Student: How does a small helical binder fit a surface that mixes oily side chains, exposed backbone and positive charges? The target is dihydrofolate reductase from Micrococcales.

Target sequence: MVWAQTPDRVIGADGALPWHVPEDLAHFRELTHGHPVIMGRRTWESFPEKYRPLPGRTNIVVSRRASTAEALRGTGAVVVPGFQEALEAAHEADGLDLVWVIGGATLFEQALDVATLAELTVIETDVEGDTVAPALDGRWTRTAVDPGTGTHLSRTGLRYRYERWERP

Starting minibinder: MKRMTLEELKEILEEVQKNKGASIFLVEIVLGQEYMTDEQIEVFKEYAKNDPILKAYLEVIIEELEEKRRRQ

Predicted starting complex, target first:
Amino acid sequence: MVWAQTPDRVIGADGALPWHVPEDLAHFRELTHGHPVIMGRRTWESFPEKYRPLPGRTNIVVSRRASTAEALRGTGAVVVPGFQEALEAAHEADGLDLVWVIGGATLFEQALDVATLAELTVIETDVEGDTVAPALDGRWTRTAVDPGTGTHLSRTGLRYRYERWERP
Amino acid sequence: MKRMTLEELKEILEEVQKNKGASIFLVEIVLGQEYMTDEQIEVFKEYAKNDPILKAYLEVIIEELEEKRRRQ
Repeated sequence: MVWAQTPDRVIGADGALPWHVPEDLAHFRELTHGHPVIMGRRTWESFPEKYRPLPGRTNIVVSRRASTAEALRGTGAVVVPGFQEALEAAHEADGLDLVWVIGGATLFEQALDVATLAELTVIETDVEGDTVAPALDGRWTRTAVDPGTGTHLSRTGLRYRYERWERP
Repeated sequence: MKRMTLEELKEILEEVQKNKGASIFLVEIVLGQEYMTDEQIEVFKEYAKNDPILKAYLEVIIEELEEKRRRQ
């Protein structure tokens, strides 16, 4: 799993990130490039139609809607009816040694019991939003923090840090 | 193999200015190019001139491209 959040677990507003941290977008690319990415329909639809799918990665979209499957025909995206089918599709993709769930909140909730790795970006802001990440329960341990002390400073003036969380 | 045209760069920059979440594709597409041509840099700087957000994207992208070149 990979996402960016506030300290209060806000991850988005209306299909968009409520901040600009260009460093985190580059970090996201570095983590996910060459690996399958699993997303829900709303996350897919948040991408401008002209530019999607995310390049260099197999894009797997979870939707039970037949209209979604028809709309994605010929785009190169893989459409599956559920999260379990998404995991199966990822095993047939290039870079299957890591598979990333990239959103939204409903898929992150489903992934809590299956995923073993969460790469979080904590953006030090109190912006309000309509979408919240799930809390990582007691099965999860924070195994890395970057930077080791303090925070990074974005070119946009926001402070942020990266956290790796792992689950047995 | 595929290089972004100046027109494609202008289009994505304008899309980011509309604040539709296009920022991830600006980063993805430009970082996929290994380098920016002088002409692409000038187009980007023109859009960034009055847009502090696009200026931040330009600065980060340049740093990331330079870092990648050093690793090769």

Tutor: We can compare each trial with the reference, the best design up to that point. All structures and binding effects come from computed models of the interface, not from measurements.

Student: What happens to binding with the binder replacements Ala22 to Trp, Leu31 to Asp and Lys68 to Tyr?

Tutor: Predicted binding gets weaker. Asp31 gains a salt bridge to target Arg29 but loses leucine's contact with target Ala26. Trp22 rests against target Pro48, and Tyr68 finds no lasting partner. The binder shifts, taking its Ile24 off target Phe28 and Leu54, which may outweigh the gains.

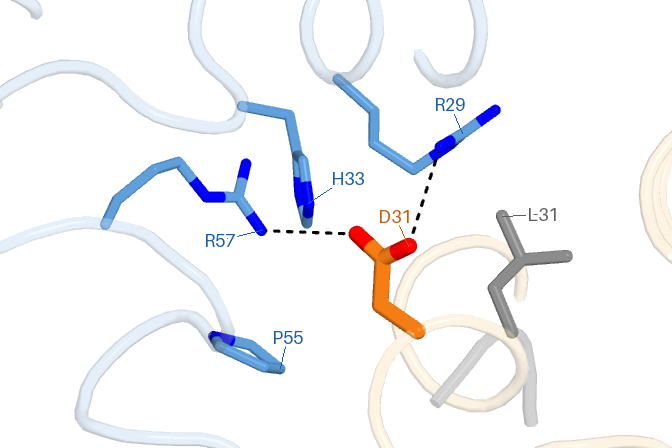
Leu31 to Asp near target Arg29 and Arg57, with the old binder overlaid on the new pose, the old side chain gray, the new orange and target residues blue. These views use one predicted model apiece and draw its polar contacts as dashes; the description keeps to bonds found in a majority of the models.

Student: Does the variant with Ser23 to Asn and Tyr57 to Leu lose affinity?

Tutor: Yes, predicted affinity is lost. Binder Tyr57 hydrogen-bonds to target His20 and lies against target Pro22 and Leu25; leucine keeps only the proline contact. Position 23 stays marginal, so the missing ring and hydroxyl are the likelier cause.

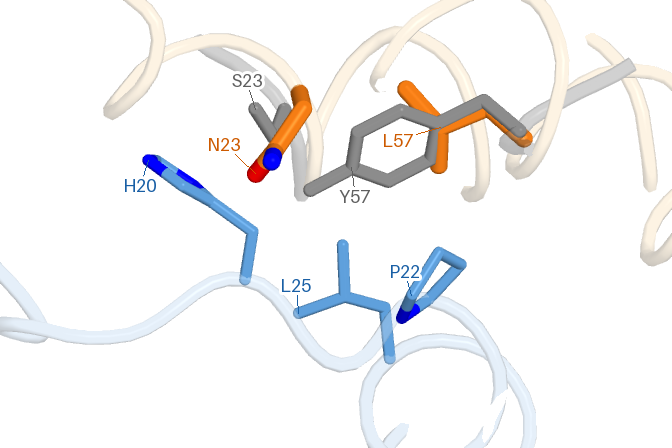
Tyr57 to Leu and Ser23 to Asn beside target His20, Pro22 and Leu25.

Student: Before I order Ser23 to Ala with Glu28 to Asp, do they hurt binding?

Tutor: No, they are predicted to help, and this becomes the reference. Asp28 keeps the salt bridges to target Arg29 and Arg57 and adds a backbone hydrogen bond with the former. The shorter acid may fit better, while Ala23, which only grazes the target, may steady the helix.

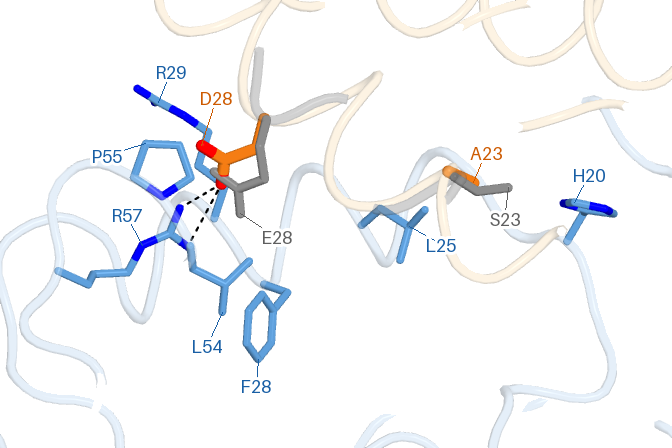
Glu28 to Asp and Ser23 to Ala with target Leu25, Arg29 and Arg57.

Student: Would Val27 to Phe and Asp28 to Ala be worth keeping?

Tutor: No, modelled binding declines sharply. Ala28 gives up both salt bridges, probably leaving the target arginines short of countercharge. Phe27 adds contact with target Pro22, but binder Tyr57 loses target His20, so both replacements may contribute.

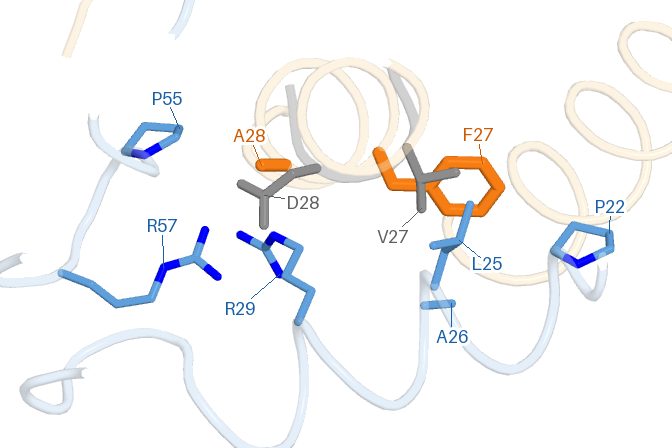
Asp28 to Ala and Val27 to Phe near target Pro22, Arg29 and Arg57.

Student: What happens if we go with Glu15 to Leu and Ala56 to Gln?

Tutor: Binding is expected to weaken. Leu15 reaches target Pro48, and Gln56 hydrogen-bonds to the backbone of target Arg155. Losses elsewhere may cost more: binder Ile12 loses its backbone hydrogen bond to target Tyr51, and binder Ile24 and Phe25 leave target Leu54 and Arg52, respectively.

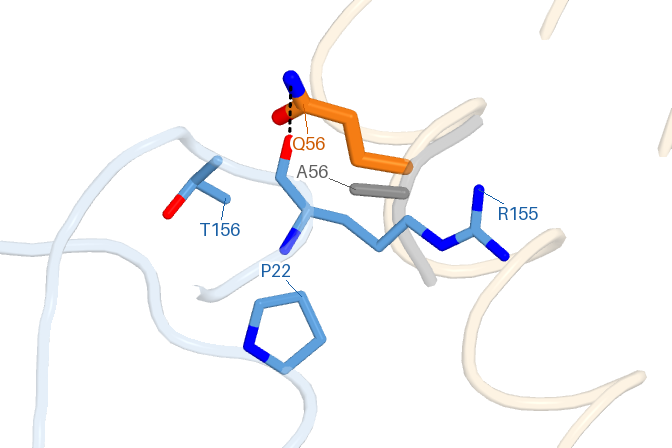
Ala56 to Gln beside target Arg155 and Thr156.

Student: Do Lys20 to Ser, Phe25 to Glu and Glu59 to Gln cost affinity?

Tutor: Yes, computed affinity falls. Phe25 nestles among target Phe47, Pro48, Tyr51, Arg52, Leu54 and Pro55. Glutamate keeps only the tyrosine, and its charge probably suits this largely oily patch poorly. Ser20 also loosens contact with target His20, while Gln59 trades a salt bridge to target Arg155 for a hydrogen bond.

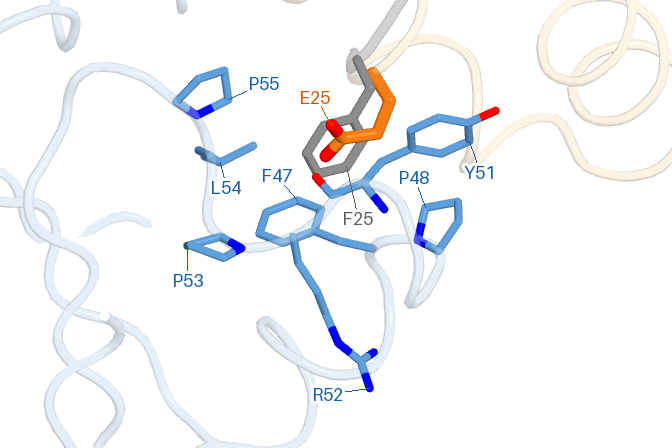
Phe25 to Glu among target Phe47, Tyr51 and Leu54.

Student: Before Ile53 to Glu and Glu59 to Arg go on the order sheet, do they hurt?

Tutor: Yes, predicted binding suffers. Glu53 adds a hydrogen bond to target His20, but Arg59 puts a positive charge beside target Arg155 in place of a salt bridge. Repulsion is the likely problem.

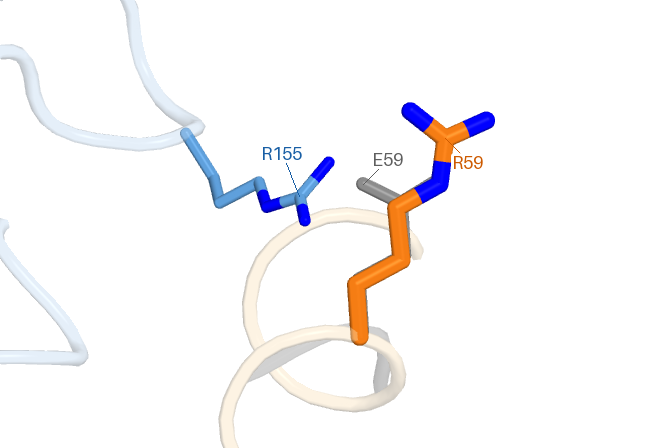
Glu59 to Arg beside target Arg155.

Student: If Asp28 to Gly, Tyr57 to Phe and Glu63 to Gly were adopted, would they be worth keeping?

Tutor: No, predicted binding declines steeply, and the binder cannot be placed reliably. These replacements remove the acids that pair with target Arg29, Arg57 and Arg155, and a hydroxyl suited to bonding with target His20. Glycines may also loosen the helices.

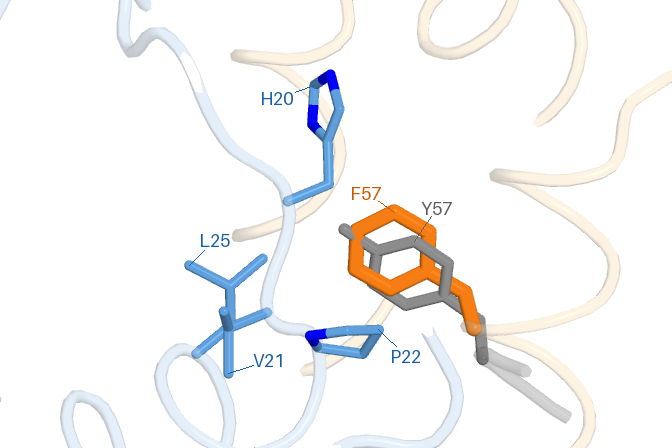
Tyr57 to Phe near target His20, Pro22 and Leu25.

Student: What happens to binding with Ile24 to Arg?

Tutor: The prediction is roughly unchanged, so the reference stays. Arginine touches target Leu25, Phe28 and Leu54 as isoleucine does, presumably using the hydrocarbon part of its long side chain.

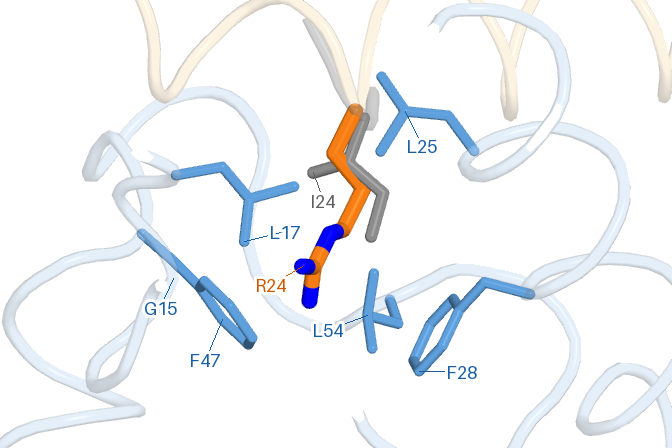
Ile24 to Arg among target Leu25, Phe28 and Leu54.

Student: Does the variant with Glu15 to Arg, Phe25 to Ile and Tyr57 to Met lose affinity?

Tutor: Yes, modelled affinity drops. Arg15 gains target Pro48, but Ile25 misses target Arg52, Leu54 and Pro55, and Met57 misses target His20 and Leu25. Hydrophobic character alone seems a poor substitute for the broad rings.

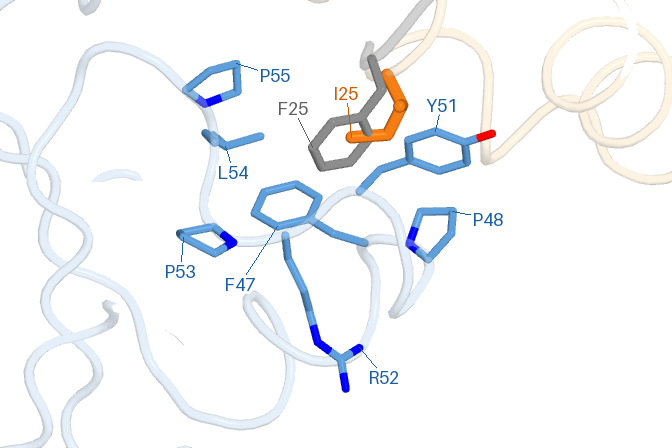
Phe25 to Ile with target Phe47, Tyr51, Arg52 and Leu54.

Student: Before I order Ile12 to Leu, Gly21 to Asn and Ile29 to Arg, do they hurt binding?

Tutor: No, they are expected to help, and all three join the reference. Where glycine offers almost nothing, Asn21 hydrogen-bonds to the backbone of target Gly15 and Ser46. Binder Arg29 bonds to the backbone of target Tyr51, a residue Ile29 only brushes, and Leu12 preserves the earlier contacts. Satisfying exposed loop backbone plausibly explains the gain, though no replacement is isolated.

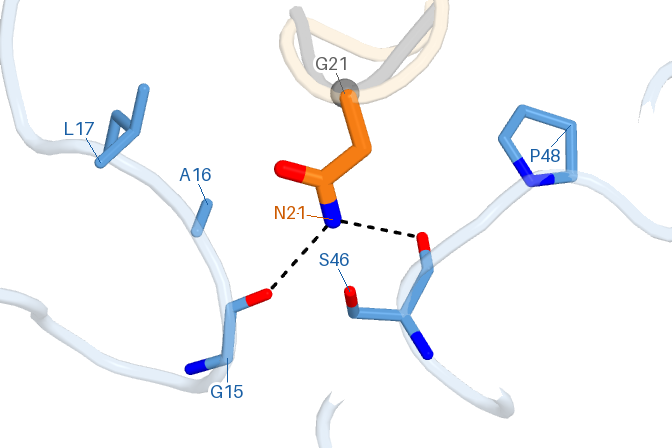
Gly21 to Asn beside target Gly15, Ala16 and Ser46.

Student: Would Lys20 to Ile be worth keeping?

Tutor: No, computed binding declines greatly, with no trustworthy bound arrangement. Lys20 lies against target His20. A stiff, branched side chain may fit badly there, but that contact hardly explains so large an effect.

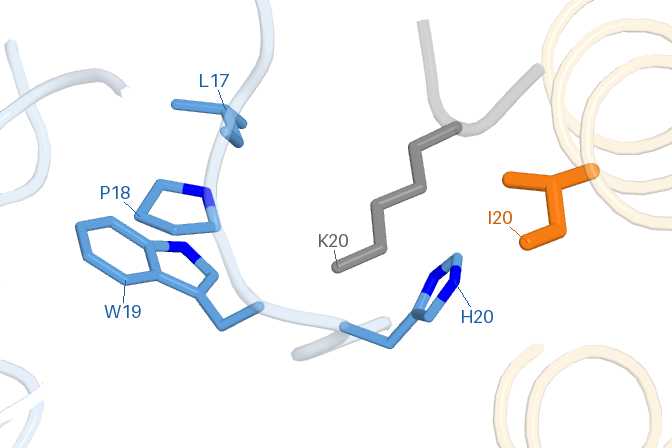
Lys20 to Ile, overlaid on the earlier design's pose, near target Trp19 and His20.

Student: What happens with Glu15 to Lys, Asn21 to Glu and Phe25 to Pro?

Tutor: Predicted binding gets much weaker, and the new contacts are too uncertain to describe. Glutamate's charged side chain cannot donate hydrogen bonds as Asn21 does, and proline removes the ring and probably distorts the binder's second helix.

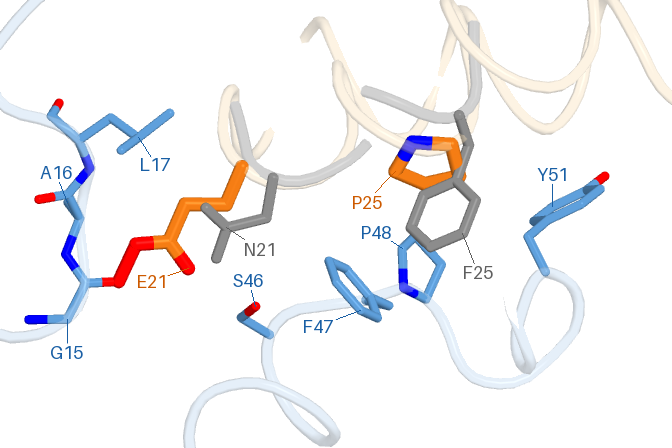
Phe25 to Pro and Asn21 to Glu near target Gly15, Ser46 and Phe47.

Student: Do Phe25 to Val and Arg71 to Lys cost affinity?

Tutor: Yes, a loss is predicted. Val25 keeps target Phe47, Pro48 and Tyr51 but falls short of target Arg52 and Leu54. Neither residue at binder position 71 engages steadily, which points to valine's small size.

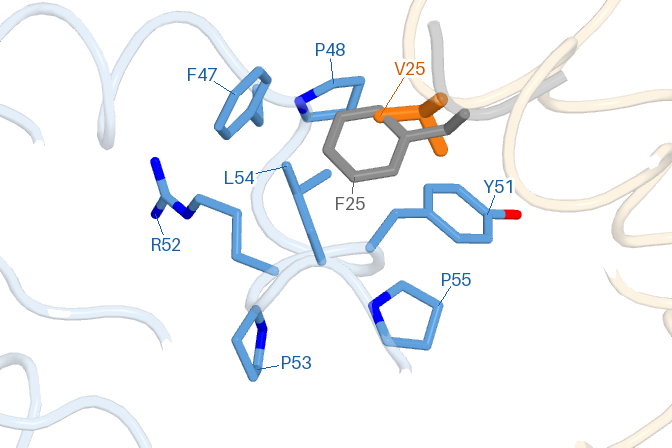
Phe25 to Val among target Phe47, Tyr51 and Leu54.

Student: Before I put Met1 to Ser on the order sheet, does it hurt?

Tutor: No, it helps modelled binding, and Ser1 enters the reference. Met1 touches target Pro55, whereas serine has no stable partner, so the contacts do not explain the gain.

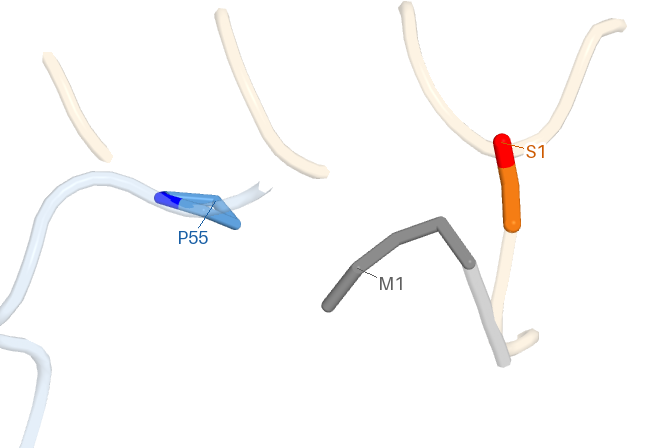
Met1 to Ser near target Pro55.

Student: Would binder Arg29 to Val and Ala56 to Asp be worth adopting?

Tutor: No, expected binding declines. Val29 loses both the packing and the backbone hydrogen bond with target Tyr51. Asp56 touches target Arg155 and Thr156 without forming a salt bridge, apparently offering little in return.

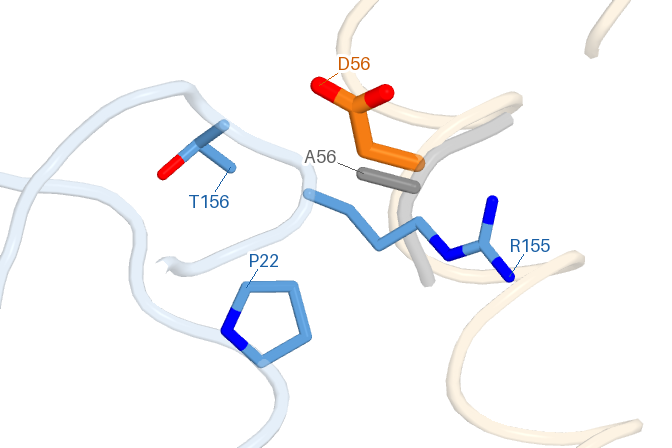
Ala56 to Asp beside target Arg155 and Thr156.

Student: What happens if we go with Val27 to Phe and Glu59 to Tyr?

Tutor: Computed binding gets weaker. Tyr59 swaps the salt bridge to target Arg155 for a hydrogen bond. Phe27 again reaches target Pro22 while binder Tyr57 loses packing, here against target His20 and Leu25, suggesting that the rings crowd each other.

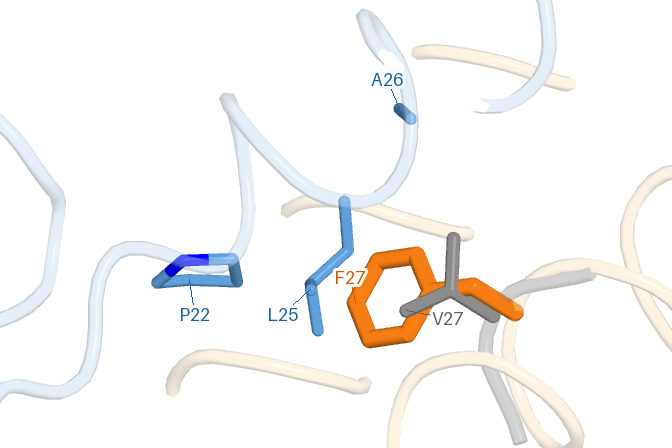
Val27 to Phe with target Pro22, Leu25 and Ala26.

Student: Does the variant with Ile41 to Val and Lys55 to Arg lose affinity?

Tutor: No, predicted affinity is about the same, and the reference stays. Neither position makes lasting contact with the target, before or after.

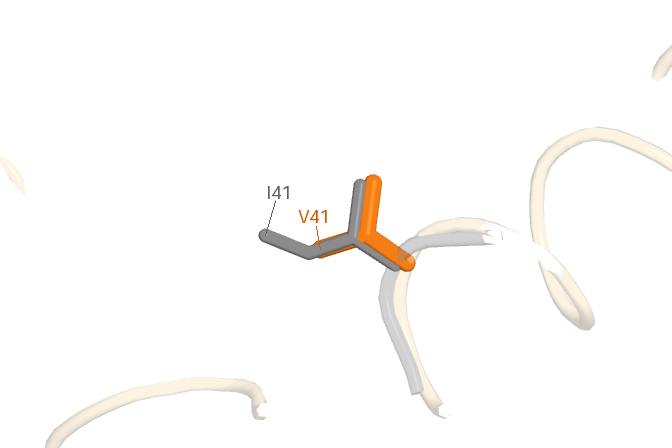
Ile41 to Val, with no target residue close enough to show.

Student: Which design comes out best overall?

Tutor: The one carrying Met1 to Ser, Ile12 to Leu, Gly21 to Asn, Ser23 to Ala, Glu28 to Asp and Ile29 to Arg. It is predicted to bind far better than the start, with a confidently modelled interface.

Final sequence: SKRMTLEELKELLEEVQKNKNAAIFLVDRVLGQEYMTDEQIEVFKEYAKNDPILKAYLEVIIEELEEKRRRQ

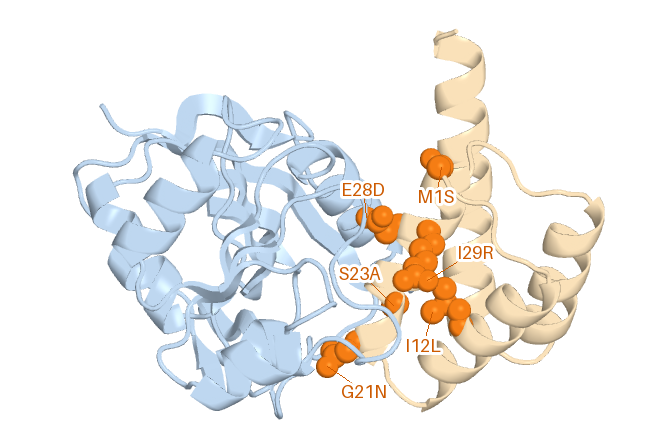
The final complex, with the target pale blue, the binder pale orange and side chains that differ from the start as orange spheres.

Student: So what does this target want from a binder?

Tutor: The predictions favor two aromatic anchors: Phe25 in the patch around target Phe47, Tyr51 and Leu54, and Tyr57 against target His20. They favor acids facing the arginines, with Asp28 at target Arg29 and Arg57, and Glu59 and Glu63 at target Arg155. They also favor hydrogen-bond donors for the target's loop backbone, supplied by binder Asn21 and Arg29. Most of this is inferred from combined replacements. Single ones support binder Lys20 and Ser1, and show that position 24 accepts isoleucine or arginine.

The predictions discourage smaller or charged substitutes for Phe25, losing the Tyr57 ring, a bulky ring at binder position 27, removing or reversing those acids, and putting glycine or proline at helical contact positions. A new contact seems worth little if it displaces established ones.